A protein surface built from helices poses a mixed chemical problem. Its nonpolar side chains lie close to charged and polar ones, so a binder has to cover the first kind without stranding the second away from water. The target here, a bacterial tetratricopeptide repeat protein or possibly one domain of it, presents such a surface to a helical minibinder of 91 residues. All structures and binding effects described here are computed predictions, and none comes from measurement.

Target sequence: DDALNCFYKSLEIDEHFKTYHRVYQILKVQEKQNESFTALQKAFQLNMRNDKVASDYAEMLIALNRYNEANEILLSILERNPTYRYANELIALLNAHNNQQTD

Starting binder sequence: SIEDALIAEVKQILSDIKALRKEYREAAEASGEDDEDDEDILKIFDLAILILAPNVAAAIKNNASAKQLRDLVAFAREARERLKGVVKEKQ

The predicted pose of the binder on its target:
């Protein structure tokens, strides 16, 4: 709680993606899913090129059944890092799932 | 019924994916390497289950057609085959 208050005060002064990412991590441990998603989304919007933030965001989208949005983020990660095995394997699973639902 | 057989197959595939996750963890431990990618790779198994398990539950609850069940089994089979490859590469 004290750490969370410090992060919120820091955000009032200067919005920074690392601070939102830390807020997400704390809220996730507290099982506040909606709030943690909002914080992670903000962190991603402020820095879409951070692979850890982007992969966390894609994982959360999968948990919410928003597979196409997750797929787009994973493709963006692969543009920056084509050999990132985590992203390659996950996107293959999402593509397989999507293909089986076309009928 | 054909539907019962397809449901049984996808449940078995879920079990197989859980077992493959365990195999991957054991292979990673046996290698003795401190590979930070191992935790991310283990998440792929968890995410495959996260996608598949709710769809299996929904298919049972909604009395899914044979066609819907065959599509689900096809996805499950492909997921299992990809994850077997992941385990083999680690071993």
């Amino acid at each position: 709680d004290d750490a969370l208050n410090c992060f919120y005060k820091s955000l009032e002064i200067d919005e920074h993606f690392k601070t939102y990412h830390r807020v997400y991590q704390i809220l996730k441990v507290q099982e506040k899913q909606n709030e943690s998603f909002t914080a992670l989304q903000k962190a991603f919007q402020l820095n879409m090129r951070n692979d850890k933030v982007a992969s966390d965001y894609a994982e959360m989208l999968i948990a919410l059944n928003r597979y196409n949005e997750a797929n787009e983020i994973l493709l963006s990660i692969l543009e920056r890092n084509p050999t990132y095995r985590y992203a390659n394997e996950l996107i293959a699973l999402l593509n397989a799932h999507n293909n089986q639902q076309t009928d | 019924s054909i539907e019962d057989a397809l449901i049984a197959e996808v449940k078995q595939i879920l079990s197989d994916i859980k077992a493959l996750r365990k195999e991957y963890r054991e292979a990673a431990e046996a290698s003795g390497e401190d590979d930070e990618d191992d935790e991310d790779i283990l998440k792929i198994f968890d995410l495959a289950i996260l996608i598949l398990a709710p769809n299996v539950a929904a298919a049972i609850k909604n009395n899914a057609s044979a066609k819907q069940l065959r599509d689900l089994v096809a996805f499950a089979r492909e997921a299992r085959e990809r994850l077997k490859g992941v385990v083999k590469e680690k071993q």

The binder meets the target with its second and third helices. Each mutant is made from the working design, meaning the best variant so far, and is compared with it.

## Mutant 1: Arg82

Changing binder arginine 82 to lysine likely leaves complex formation unaffected, according to the prediction. Arg82, in helix 3, forms a salt bridge with target Glu89 and rests against target Ala92. Lysine keeps the Ala92 contact and the positive charge but loses the bridge, which suggests that this particular pairing is dispensable. With no gain, the working design keeps arginine.

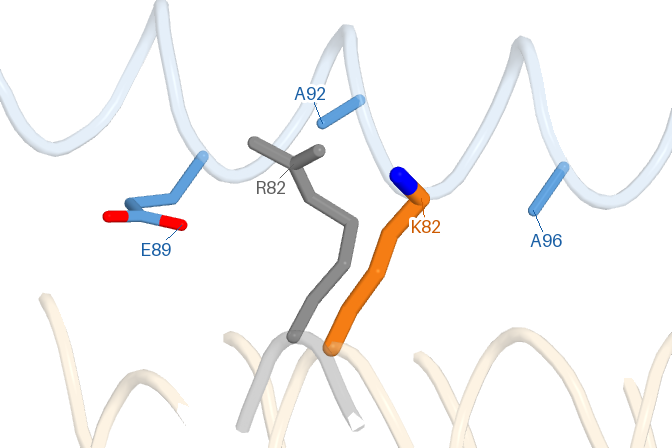
Arginine 82 to lysine, with the old side chain in gray, the new one in orange, and target Glu89, Ala92 and Ala96 in blue. Only one of the repeated predictions is pictured each time, with dashes for its possible hydrogen bonds; the text goes by what most predictions agree on, which may be fewer bonds.

## Mutant 2: Ile51

The substitution of binder isoleucine 51 to leucine seems to leave predicted affinity intact. Ile51, in helix 2, lies against target Ile62, Tyr67 and His97. Leucine, equal in size but branched differently, exchanges target Ile62 for Leu93 and keeps the other partners. One nonpolar contact apparently replaces another, and Ile51 stays.

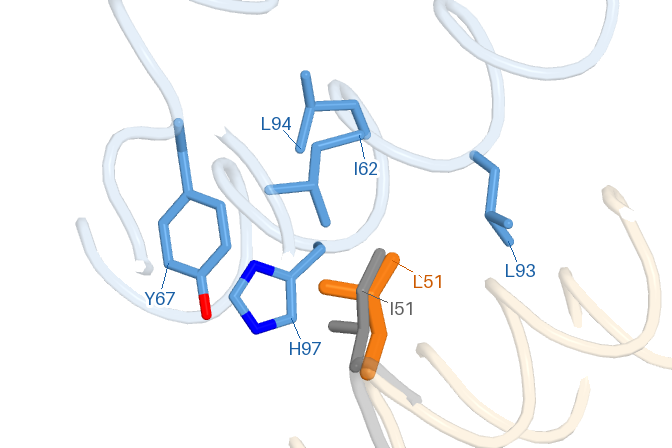
Isoleucine 51 to leucine, among target Ile62, Tyr67, Leu93 and His97.

## Mutant 3: Lys43 and Asp71

Put simply, changing lysine 43 to tyrosine and aspartate 71 to serine is predicted to make this binder stick to the target far less tightly. Binder Lys43, in helix 2, forms a salt bridge with target Glu59 despite the nearby positive charge of target Lys52. Binder Asp71, in helix 3, touches target Gln100. The mutant cannot be placed reliably on the target, so its contacts are unknown. Loss of the lysine's charge is a plausible cause, though the serine may contribute. Neither substitution is kept.

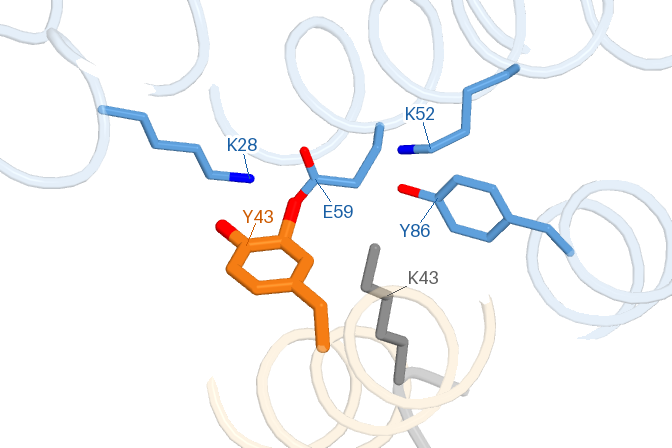
Lysine 43 to tyrosine, near target Lys28, Lys52, Glu59 and Tyr86.

## Mutant 4: Gln68

Changing binder glutamine 68 to glutamate likely has little effect on modelled complex formation. Neither side chain makes a lasting contact with the target from this helix 3 position, so the added charge presumably stays in water. The working design is unchanged.

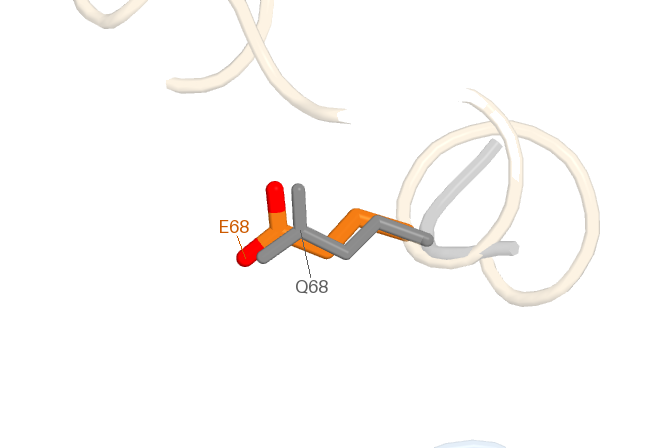
Glutamine 68 to glutamate, with no target residue near enough to draw.

## Mutant 5: Ile51 and Ala74

In the binder, isoleucine 51 to tyrosine together with alanine 74 to threonine seems to diminish predicted affinity greatly. Binder Ile51 sits among target Ile62, Tyr67 and His97, whereas binder Ala74, in helix 3, only grazes target Gln100. No dependable binding arrangement emerges for the mutant. Since leucine is tolerated at position 51, tyrosine may be too large or too polar there, but its effect is not separated from that of threonine. Both are discarded.

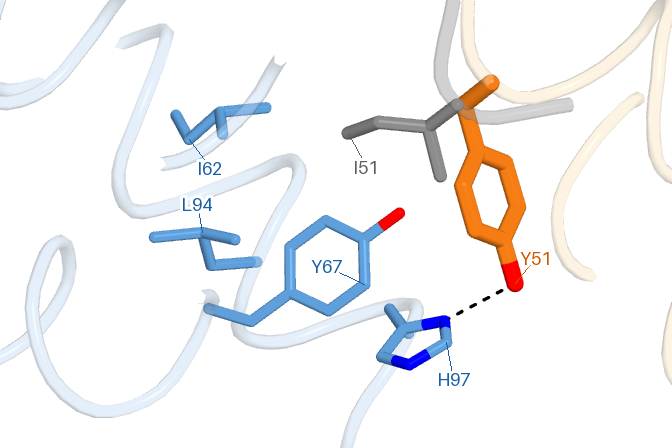
Isoleucine 51 to tyrosine, beside target Ile62, Tyr67, Leu94 and His97.

## Mutant 6: Arg82

Changing arginine 82 to threonine is expected to make this binder stick to the target less tightly. The arginine reaches target Glu89 and Ala92, while the mutant's position on the target is uncertain. Loss of the salt bridge is an incomplete explanation, because lysine loses it at no apparent cost. More probably the position needs length or positive charge, or suffers from threonine's β-branch, which suits a helix poorly. Arg82 remains.

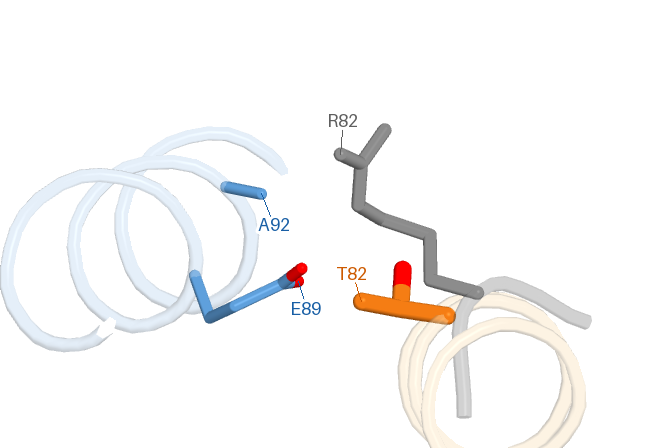
Arginine 82 to threonine, opposite target Glu89 and Ala92.

## Mutant 7: Asp40 and Ile44

Changing binder aspartate 40 to asparagine and isoleucine 44 to proline likely disfavors complex formation, by a large computed margin. Both original residues lie in helix 2 against target Tyr86, and the isoleucine also meets target Glu89. The prediction gives no trustworthy contacts for their replacements. Proline lacks the amide hydrogen that a helical hydrogen bond requires and may distort helix 2, although removing the aspartate's charge could also matter. The pair is not carried forward.

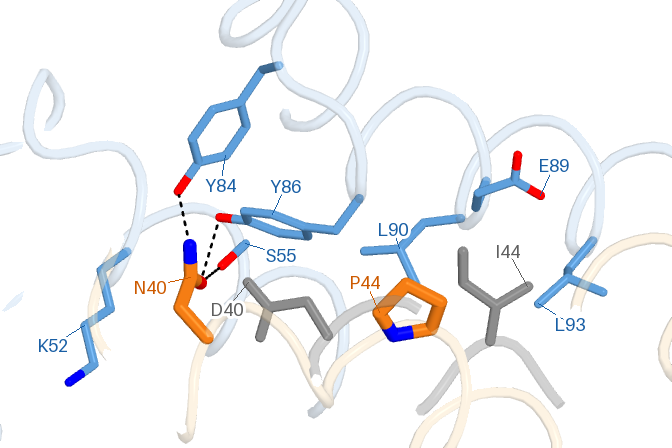
Isoleucine 44 to proline and aspartate 40 to asparagine, near target Lys52, Tyr86, Glu89 and Leu90.

## Mutant 8: Leu50

The substitution of binder leucine 50 to phenylalanine seems to diminish computed affinity. Leu50, in helix 2, covers the small target residue Ala63. With phenylalanine, the model no longer settles on a clear complex. Both side chains are nonpolar, so the likely difficulty is shape: a rigid ring may not fit where leucine does. Leucine is retained.

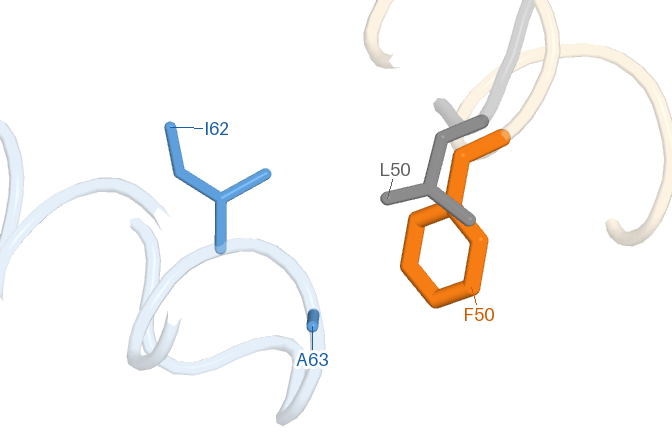
Leucine 50 to phenylalanine, next to target Ile62 and Ala63.

## Mutant 9: Ala48 and Asp71

In plain terms, changing alanine 48 to valine and aspartate 71 to isoleucine makes this binder hold the target less tightly in the prediction. Binder Ala48, in helix 2, touches target Leu93, and binder Asp71 touches target Gln100. Where the new side chains would lie is unresolved. Valine might crowd a space suited to a methyl group, or isoleucine might be a poor neighbor for the polar glutamine. Neither is adopted.

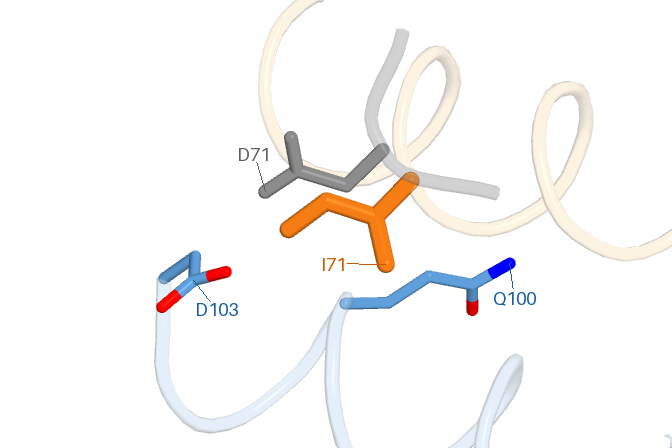
Aspartate 71 to isoleucine, near target Gln100 and Asp103.

## Mutant 10: Ile41 and Leu47

Changing binder isoleucine 41 to glutamate and leucine 47 to tyrosine is predicted to disfavor complex formation strongly. In helix 2, the isoleucine leans on target Arg85, and the leucine on target Tyr86 and Leu90. Glutamate could in principle pair with that arginine, but the mutant yields no reliable complex to show it. Lost nonpolar contact at position 41 and excess bulk at position 47 are both possible causes. The working design stays as it is.

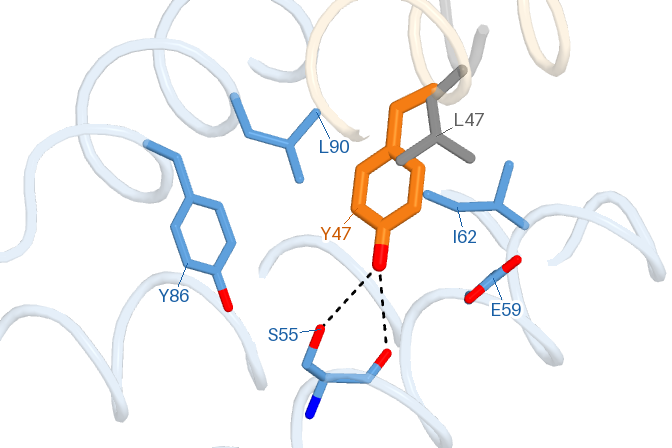
Leucine 47 to tyrosine, among target Glu59, Ile62, Tyr86 and Leu90.

## Mutant 11: Pro54 and Asp71

Changing binder proline 54 to arginine and aspartate 71 to lysine seems to enhance predicted affinity greatly. Pro54, in helix 2, has no stable partner on the target. Arginine reaches target Ala63 and Asn65, forming hydrogen bonds to Asn65 and to the backbone of Ile62 and Ala63. Binder Lys71 touches target Gln100, as the aspartate does. Elsewhere, binder Lys43 gains a salt bridge with target Asp56, and binder Leu47 gains contact with target Glu59 and Ile62.

Arginine is a good donor for the carbonyl oxygens exposed at the end of a target helix, and removing proline may also steady the binder's own helix. The lysine's share of the gain cannot be separated out. Both substitutions enter the working design.

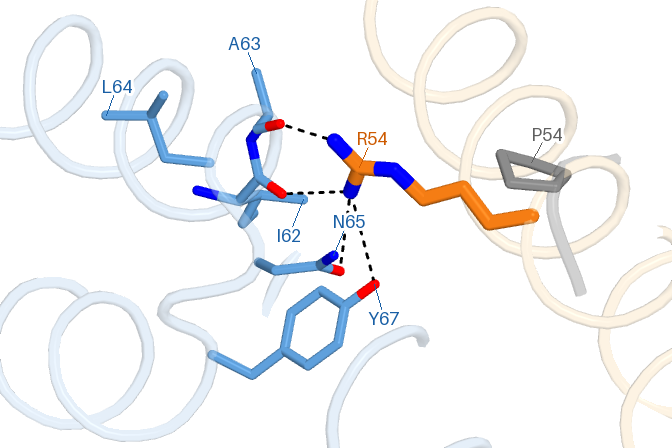
Proline 54 to arginine, with target Ile62, Ala63, Asn65 and Tyr67.

## Mutant 12: Asp40 and Ile51

Put simply, changing aspartate 40 to tryptophan and isoleucine 51 to tryptophan is expected to make this binder stick far less tightly. In the working design, binder Asp40 forms a salt bridge with target Lys52 and touches target Tyr86, while binder Ile51 nests among target Ile62, Tyr67, Leu93 and His97. The mutant has no well-defined placement. One tryptophan removes a charge and the other may overfill a snug site, and either could be responsible. Both are dropped.

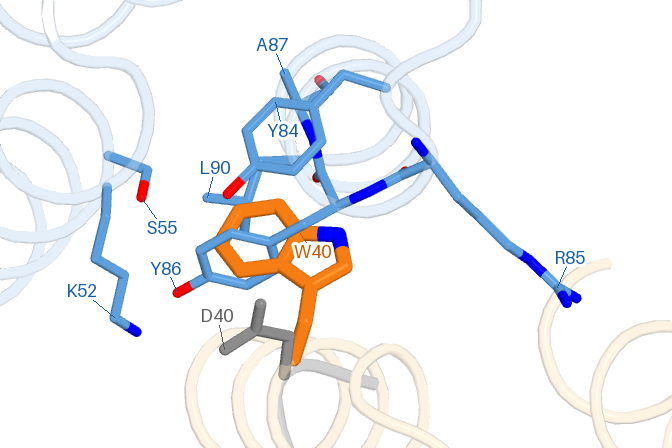
Aspartate 40 to tryptophan, with the mutant overlaid on the earlier design's pose near target Lys52, Tyr84 and Tyr86.

## Mutant 13: Phe75

Changing binder phenylalanine 75 to serine likely favors complex formation, according to the model. Phe75, in helix 3, spreads across target Leu93, Ala96, His97 and Gln100. Serine keeps the Gln100 contact and forms a hydrogen bond to the backbone of target Ala96. Helix 2 adjusts too. Binder Lys43 gives up target Glu59 and Tyr86 and bonds to target Tyr24, binder Ile44 gains target Leu90, binder Ala48 leaves target Leu93, and binder Asp40 nears the like charge of target Asp56.

A large side chain can touch much of a surface without fitting it well, and the small hydroxyl may let the helices seat more comfortably. Ser75 joins the working design.

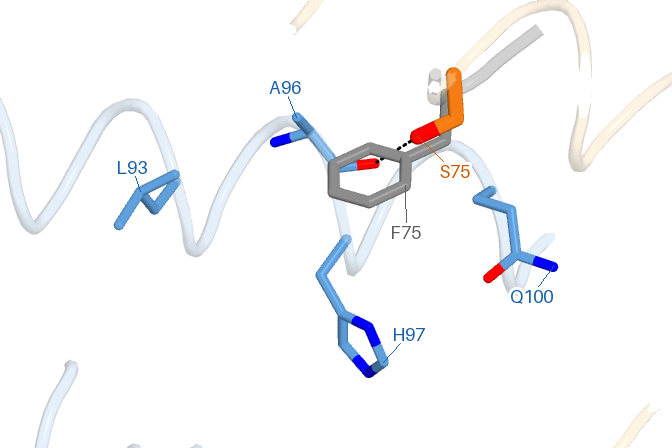
Phenylalanine 75 to serine, facing target Leu93, Ala96, His97 and Gln100.

## Mutant 14: Asp40 and Leu72

Changing binder aspartate 40 to alanine and leucine 72 to glutamine seems to diminish modelled affinity sharply. Alanine still touches target Tyr86 but cannot form the salt bridge with target Lys52. In helix 3, the glutamine lies against target Gln100, which leucine only brushes. Binder Lys43 loses target Tyr24 and Asp56, and binder Ile44 loses target Leu93, although binder Ala48 and Ile51 gain nonpolar contacts. The broken charge pairs offer one explanation, and weaker packing within the binder without its leucine offers another. Neither substitution is kept.

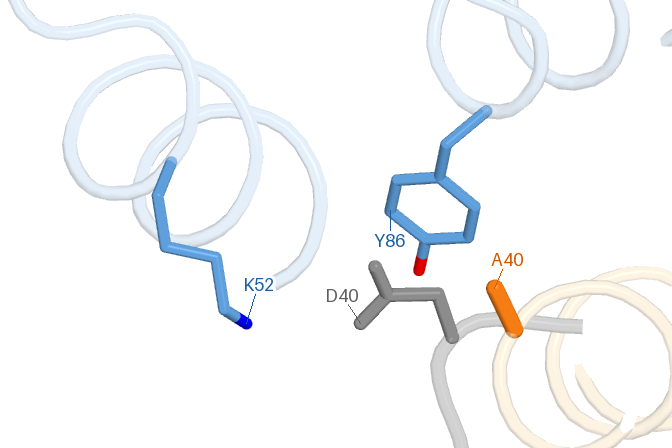
Aspartate 40 to alanine, beside target Lys52 and Tyr86.

## Mutant 15: Lys43 and Arg80

Changing lysine 43 to phenylalanine and arginine 80 to isoleucine is predicted to make this binder grip the target much less tightly. The lysine's hydrogen bond to target Tyr24 and salt bridge with target Asp56 give way to a ring resting on target Lys28. Binder position 80, in helix 3, has no persistent target contact in either form. The lost polar bonds are thus the likelier cause, though an effect of isoleucine on the binder's fold is not excluded. The working design is unchanged.

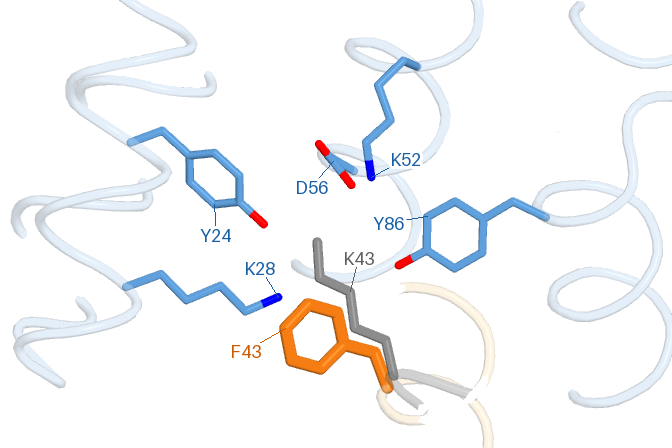
Lysine 43 to phenylalanine, near target Tyr24, Lys28, Lys52 and Asp56.

## Mutant 16: Ile44 and Asn55

Changing binder isoleucine 44 to valine and asparagine 55 to aspartate, both in helix 2, likely favors complex formation in the prediction. The shorter valine keeps target Tyr86, Glu89 and Leu90 but releases target Leu93, which binder Ala48 and Ile51 now cover. Whereas the asparagine only skims target His97, Gln100 and Gln101, aspartate forms hydrogen bonds to His97 and Gln100. Binder Asp40 also settles against target Lys52, while binder Lys43 loses target Tyr24. The gain may come from the stronger hydrogen bond acceptor, the repacking, or both, and both substitutions are kept.

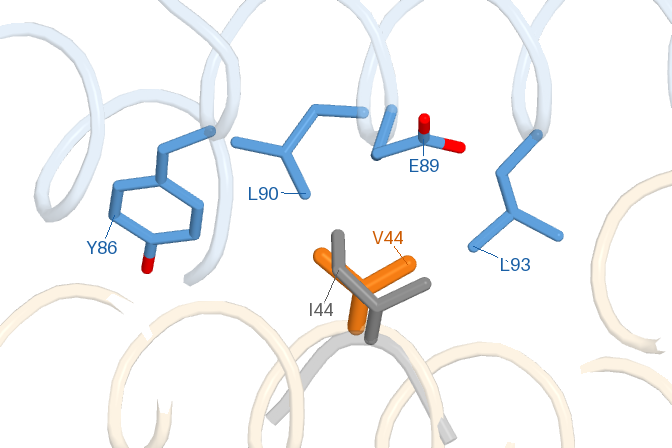
Isoleucine 44 to valine, against target Tyr86, Glu89, Leu90 and Leu93.

## The resulting design

The best design overall carries Val44, Arg54, Asp55, Lys71 and Ser75, and its predicted binding is far better than that of the starting binder.

Final sequence: SIEDALIAEVKQILSDIKALRKEYREAAEASGEDDEDDEDILKVFDLAILILARDVAAAIKNNASAKQLRKLVASAREARERLKGVVKEKQ

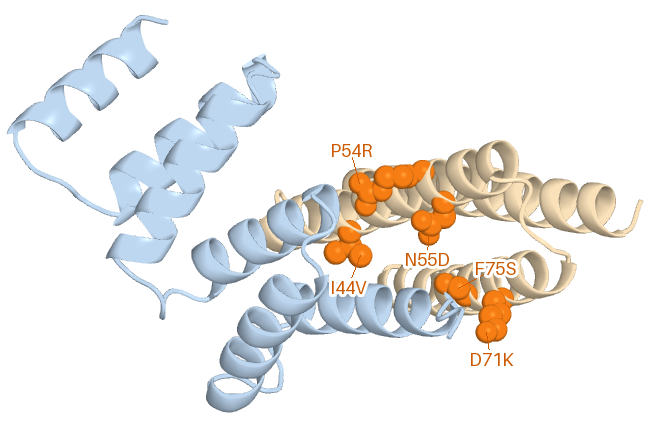
The whole final complex, with the target in pale blue, the binder in pale orange, and side chains that differ from the start as orange spheres.

The predictions favor a binder with small or medium aliphatic side chains at positions 44, 47, 48, 50 and 51, covering target Ile62, Ala63, Tyr86, Leu90 and Leu93. Polar groups flank this strip. At one end, binder Asp40 and Lys43 complement target Lys52 and Asp56. At the other, a long donor at binder position 54 reaches the target backbone at Ile62 and Ala63, and an acceptor at position 55 meets target His97 and Gln100.

On binder helix 3, the predictions favor a small polar residue at 75 and a long, positively charged one at 82, with lysine at 71 supported only in company with Arg54. They disfavor variants that place aromatic rings along the contact face of helix 2, put proline within it, or remove the charges at 40 and 43, although most of these cautions rest on paired substitutions.